Q: The target is the antirestriction protein ArdA from Bacillales: MEVRIYVANLAKYNEGKLVGKWLTLPLRSEELEERLKQILGEDEEYAIHDYEAPFSINEYDDVFAINEAAAVLARYDSRVVIALCECVDNVEEVVRLLESGDYSVYFDVDNLCDVAAEMIDEGCFGSVPSSLVYYIDYESIARDLKMDGWHMNYELRVAVRRHS

The starting binder is a nanobody, numbered sequentially along its chain: QLQLVESGGGLVQAGGSLRLSCTASGRTYEMGWFRQGPGKEREFVARIIWRFGATYYADSVKGRFTISRDNAKNTLYLQMNSLKSEDTAVYYCAAILEPRDEDSNDYDSWGKGTRVTVSS

Backbone model:
Amino acid sequence: MEVRIYVANLAKYNEGKLVGKWLTLPLRSEELEERLKQILGEDEEYAIHDYEAPFSINEYDDVFAINEAAAVLARYDSRVVIALCECVDNVEEVVRLLESGDYSVYFDVDNLCDVAAEMIDEGCFGSVPSSLVYYIDYESIARDLKMDGWHMNYELRVAVRRHS
Amino acid sequence: QLQLVESGGGLVQAGGSLRLSCTASGRTYEMGWFRQGPGKEREFVARIIWRFGATYYADSVKGRFTISRDNAKNTLYLQMNSLKSEDTAVYYCAAILEPRDEDSNDYDSWGKGTRVTVSS
């Protein structure tokens, strides 16, 4: 998982010049300040003209705020970060969820039926007599899990649910 | 190789309007319009950054010209209003495929140009 932003010098772009750089985040705050000064020189205003990130970035977002978010995201499992970004459109909320632990995750699952099976094994639905295991309707449980907010990333084989 | 095809040039009376089009054969980071008048160097007119649609204009055309895009058709437009005789030029479409990490005024691709003549 990588966060890259293209930061453009607005004064130069208004003059018809192409002044900007790709920055790979996170950076130390002092290095980000230095990189921004290199882009801006004596000018003051910048904009983000392009980006590569698991979350949405806006043209006039504060690059230091994006850098802080990227620094937090880098401390967590990328599968969890990517999956949460897919179901939560606000990176500030993703950061809050990660730092508070207000989410659940299952790794190495291929679908929500697998999640249902793991939840049953863990006793999340209470004890299930062995004589009834073959009657479990995993599809119905998986449908309910989706309604409860479980999100599946099939490529990363991970399921997440944020706690409301 | 990115192909750029301009159209819409012609003869128009001062005070009139004209709309130029430029179709690109692929995706771009930025597209823009430049112009070269008789005996003059080529100059920047307007540009648009494709991702967010941010626009930038030369001072000489602000308030009179509007750059816009149609993402579905990969087409750039220049609406020219309140035309003056000094707007007479060959207008060129230009494009940059990817953002650059260094200062540069070089565009990756240029169209062949479309002539605009403003008569008094």

How does it sit on ArdA?

A: Binder Y29, I49, F52 and Y56 gather around H49 on a target strand, and binder R51 forms a salt bridge with the neighbouring D50. The nanobody's stretch from I96 to Y107 lies against target Y6, L18, V19, K21 and W22. All structures and outcomes here are computed predictions, untested by experiment.

Q: What does R51Y do?

A: It is predicted to be harmless, with no gain, so the parent sequence stays. The arginine pairs with target D50 and hydrogen-bonds to the backbone of target Y51, whereas the new tyrosine only grazes target Y51. The contacts do not explain why that loss is tolerated.

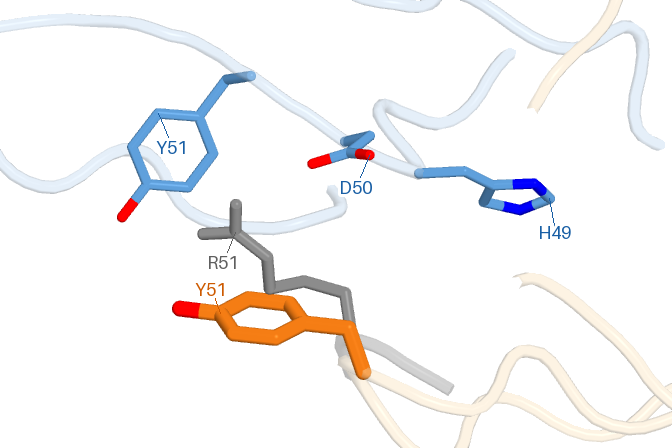
Binder replacement R51Y, with the old side chain gray, the new one orange, and target H49, D50 and Y51 blue. Here and below, any dashes link polar atoms that lie close in one sampled model; only those that persist from model to model count as bonds in the text.

Q: And I96R?

A: This mutant is predicted to be harmful. The isoleucine rests on L18 in a target loop, and with arginine there is no reliable placement. A charged group probably makes a poor partner for that leucine.

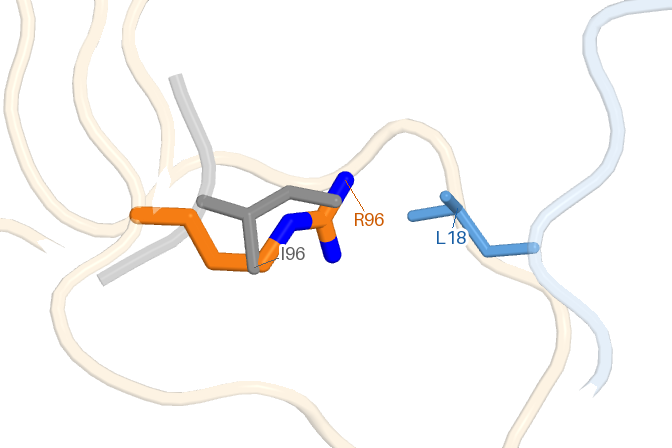
I96R beside target L18.

Q: How does Y29G/S104R fare?

A: The pair comes out as harmless in the prediction and is not kept. Glycine gives up the tyrosine's contacts with target Y6, Y13 and H49, and binder position 104 loses its backbone hydrogen bond to target L18. New contacts from binder R51 and P99 may compensate.

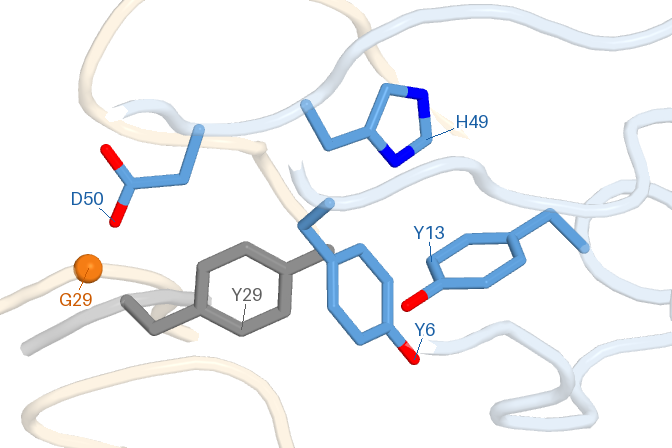
Y29G with target Y6, Y13, H49 and D50.

Q: What about I96W/S104M?

A: It is expected to be harmful. Both original residues touch target L18, and neither new one can be placed with confidence. Tryptophan may be too bulky there, though this mutant does not separate the two replacements.

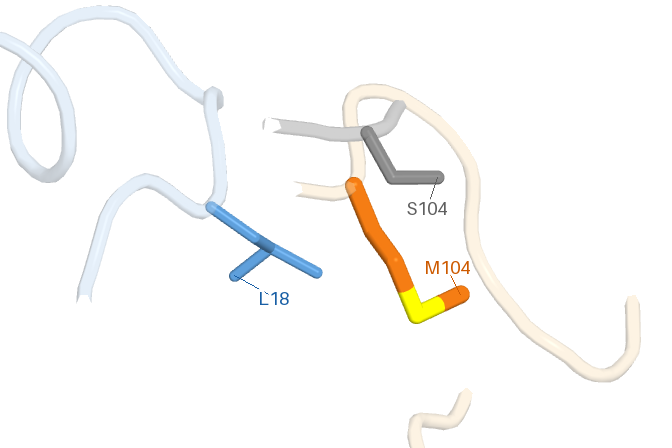
S104M beside target L18.

Q: What happens with Y29F?

A: This replacement is predicted to be helpful and enters the parent sequence. Removing the hydroxyl costs hydrogen bonds to target Y13 and H49, but the ring still lies against target Y6 and H49 and now meets D50. Other contacts shift too: binder A54 gains a backbone hydrogen bond to target Y13, while binder Y56 loses its bond to target H49. The site seems to suit a plain aromatic ring better than one with a polar tip.

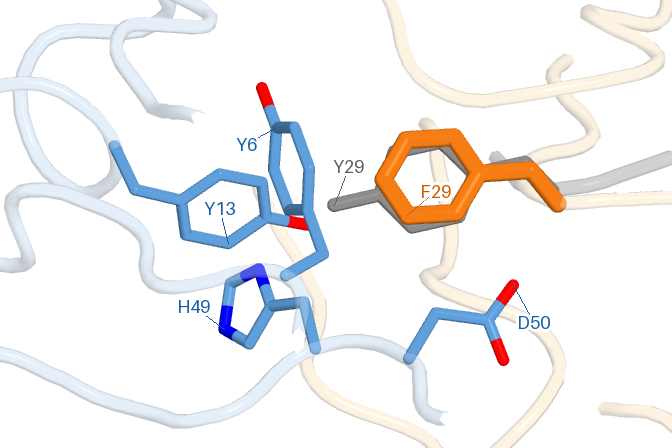
Y29F among target Y6, Y13, H49 and D50.

Q: And I49W?

A: The prediction is that it is very harmful. Isoleucine fits against Y13 on a target helix and H49 on a target strand, while the tryptophan mutant has no dependable pose. There is probably too little room for a double ring.

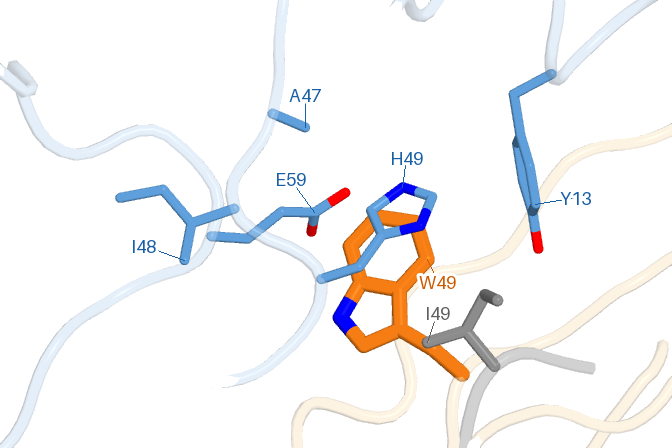
I49W with target Y13, A47, I48, H49 and E59.

Q: What does I49S/A54Y do?

A: It is also predicted to be very harmful. Serine hardly reaches target Y13 and H49. The new tyrosine keeps alanine's backbone bond to target Y13 and adds contact with L10 and E59, but binder R100 and D101 lose hydrogen bonds. Losing the isoleucine's packing is a plausible cause, although the tyrosine may share the blame.

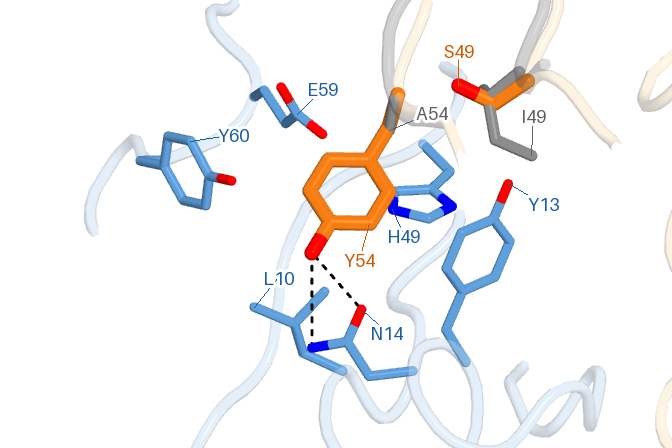
I49S and A54Y with target L10, Y13, N14, H49, E59 and Y60.

Q: How about P99A/S104N?

A: Together they are predicted to be helpful, and both join the parent sequence. Alanine keeps proline's contacts with target Y6 and W22 and adds a backbone hydrogen bond to W22. Asparagine lies against target L18, which serine by now only brushes, and hydrogen-bonds to target Y6. These gains may outweigh a lost bond between binder D101 and target K21, but neither replacement can be credited alone.

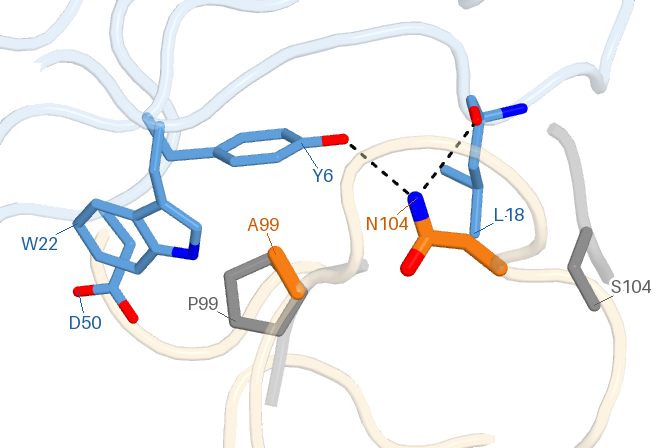
P99A and S104N with target Y6, L18, W22 and D50.

Q: What comes of F29P/R51A?

A: This mutant is expected to be severely harmful. It removes both the ring that sits on target Y6, H49 and D50 and the salt bridge to D50, leaving no trustworthy pose. Proline may also distort the binder's loop.

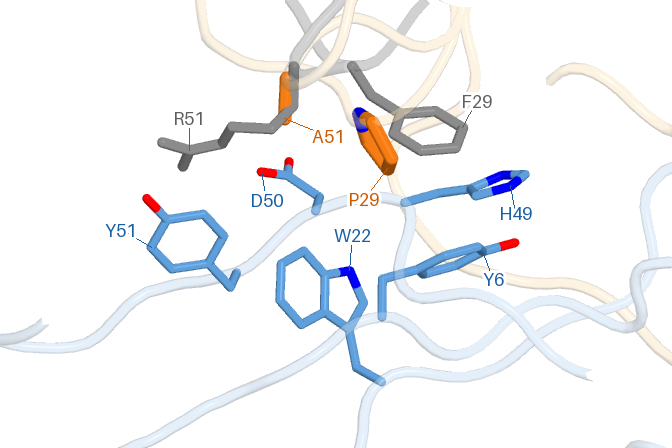
F29P and R51A with target Y6, W22, H49, D50 and Y51.

Q: And N104M?

A: It is predicted to be harmless, and the parent sequence keeps asparagine. Methionine trades the hydrogen bond to target Y6 for nonpolar contact with target Y6 and L18, apparently an even exchange. That hints that tryptophan is the problem in I96W/S104M, though the background differs.

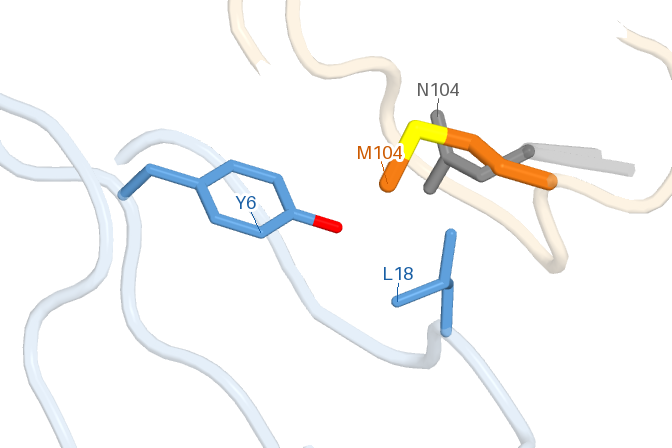
N104M beside target Y6 and L18.

Q: What does R51S do?

A: The prediction marks it as very harmful. Serine loses the salt bridge to target D50 and the hold on target Y51, and only skims target H49. Binder R47 and F52 also lose contacts while binder F44 gains some, suggesting that the nanobody shifts. Since tyrosine is tolerated here in the starting design, size may matter more than charge.

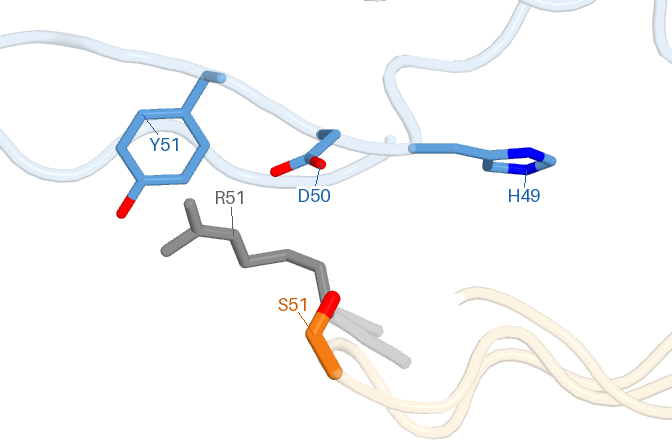
R51S with target H49, D50 and Y51.

Q: How does E30A fare?

A: It is predicted to be helpful and is carried forward. Glutamate makes only glancing contact with target L18, and alanine has no lasting contact at all, so the contacts do not explain the gain. One possibility is that shedding a negative charge suits a target surface bearing acidic residues.

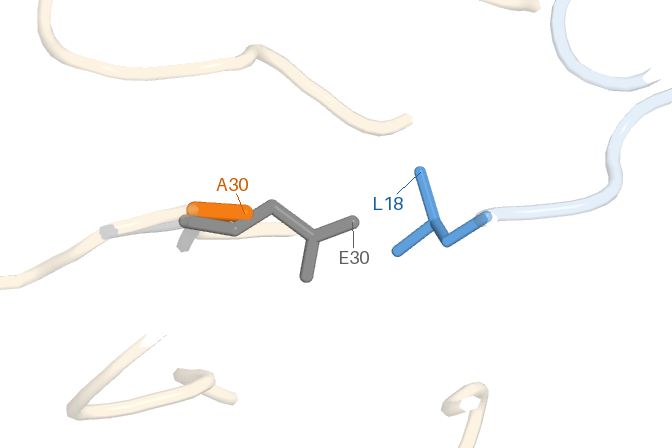
E30A near target L18.

Q: What about F52R/A54S?

A: This pair is expected to be harmful. Arginine keeps most of the phenylalanine's contacts and hydrogen-bonds to the backbones of target I48 and I57, while serine adds a bond to target E59. However, a salt bridge that the parent sequence has between binder R27 and target D50 disappears. The new bonds may not repay the cost of taking polar groups out of water.

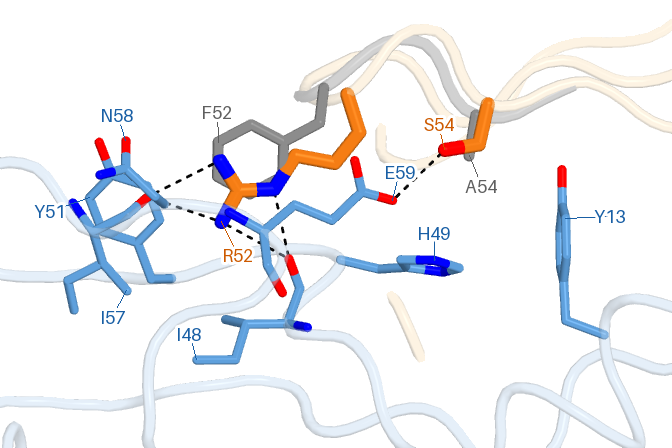
F52R and A54S with target Y13, I48, H49, Y51, I57, N58 and E59.

Q: And F52A/A99P?

A: Harmful, according to the prediction. Alanine at binder position 52 still touches target H49 and E59 but falls short of I48, Y51 and N58. Proline, which has no backbone NH, loses the hydrogen bond to target W22. Either loss could account for the result.

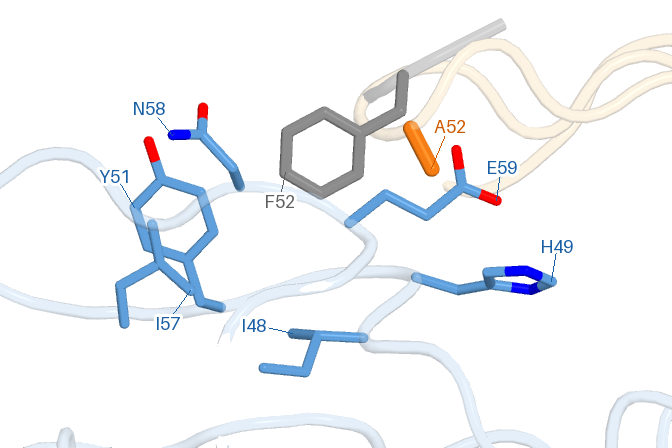
F52A with target I48, H49, Y51, I57, N58 and E59.

Q: What happens with R47Y/F52E?

A: It is predicted to be very harmful. The tyrosine keeps arginine's contact with target L18 and adds Y13 and G16. Glutamate, though, gives up much of the phenylalanine's packing and brings a negative charge close to target E59. Repulsion is a likely contributor, but the two replacements are not separated.

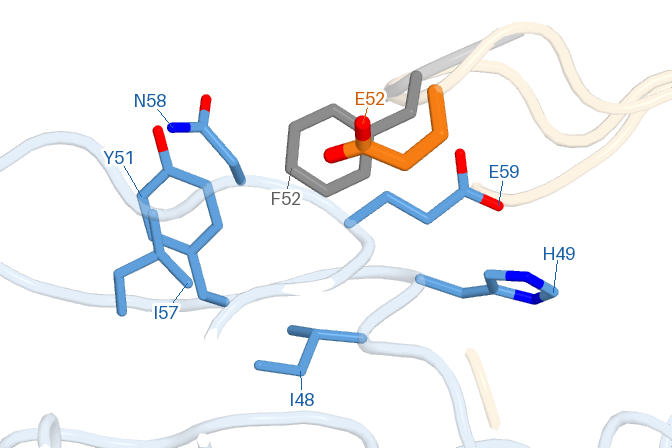
F52E with target I48, H49, Y51, I57, N58 and E59.

Q: How about F29G/N104I?

A: The expected effect is strongly harmful. The ring against target Y6, H49 and D50 goes, as does asparagine's hydrogen bond to Y6, and the pose becomes uncertain. Glycine is tolerated in Y29G/S104R, so its cost may depend on the residue at binder position 104 or on the rest of the sequence.

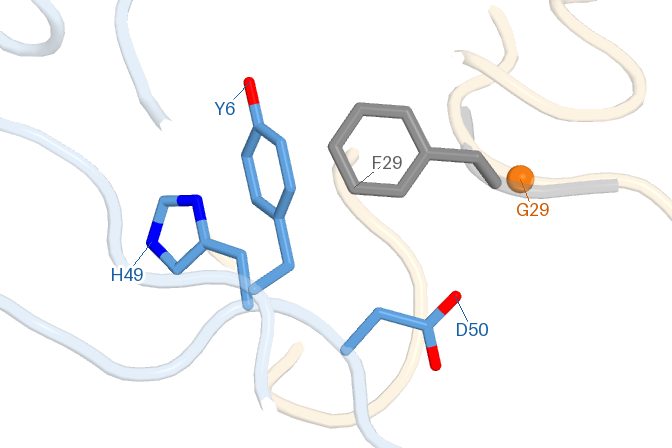
F29G, laid onto the pose of the parent sequence, with target Y6, H49 and D50.

Q: What does F29L/F52L do?

A: This mutant is predicted to be very harmful. Both phenylalanines lean on target H49 and its neighbours, and with leucines no convincing arrangement emerges. Hydrophobicity alone seems insufficient, and at least one position may need a ring's reach or flat face.

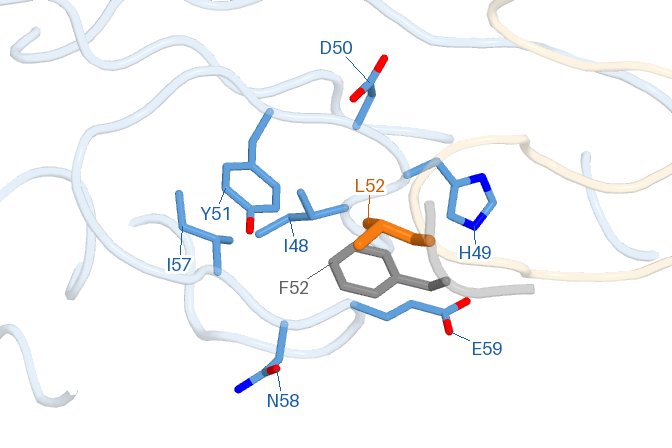
F52L with target I48, H49, D50, Y51, I57, N58 and E59.

Q: And F52Y?

A: It is predicted to be harmless but no better, so phenylalanine stays. Tyrosine preserves the contacts with target I48, H49, Y51, N58 and E59 and adds a hydrogen bond to the backbone of target I57. The shared ring appears to be what counts.

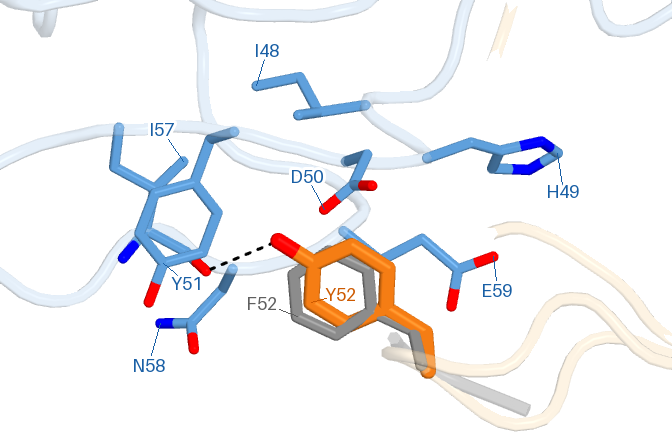
F52Y with target I48, H49, D50, Y51, I57, N58 and E59.

Q: Which design comes out best overall?

A: The one carrying Y29F/E30A/P99A/S104N, which has a confidently modelled interface and is predicted to be far better than the start: QLQLVESGGGLVQAGGSLRLSCTASGRTFAMGWFRQGPGKEREFVARIIWRFGATYYADSVKGRFTISRDNAKNTLYLQMNSLKSEDTAVYYCAAILEARDEDNNDYDSWGKGTRVTVSS

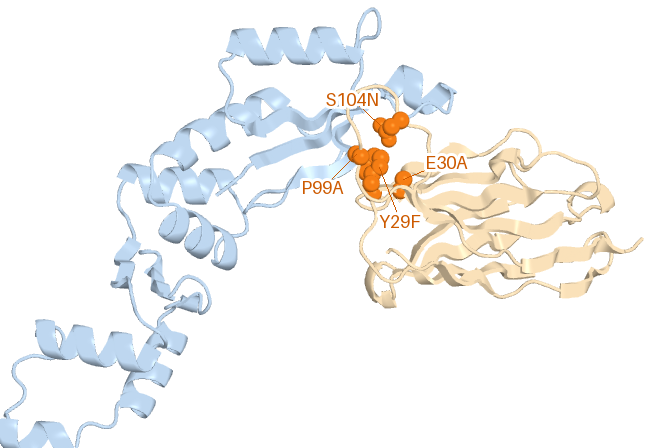
The final complex, with ArdA pale blue, the nanobody pale orange, and the side chains that differ from the start as orange spheres.

Q: What does this target want from a binder?

A: The predictions favor nonpolar packing around target H49, supplied by phenylalanine at binder position 29, isoleucine at 49, and phenylalanine or tyrosine at 52. Beside them, binder position 51 seems to need a large side chain, with arginine able to pair with target D50.

Along target Y6, L18 and W22, they favor isoleucine at binder position 96 and alanine at 99 together with asparagine at 104, where methionine serves about as well. Alanine is preferred over glutamate at binder position 30.

They argue against tryptophan at binder position 49, serine at 51 and arginine at 96. Every mutant that drops the ring at 52 also fares worse, although each carries a second replacement. Extra hydrogen bonds are no guarantee of a predicted gain, so the safer course is to preserve the close fit around target H49.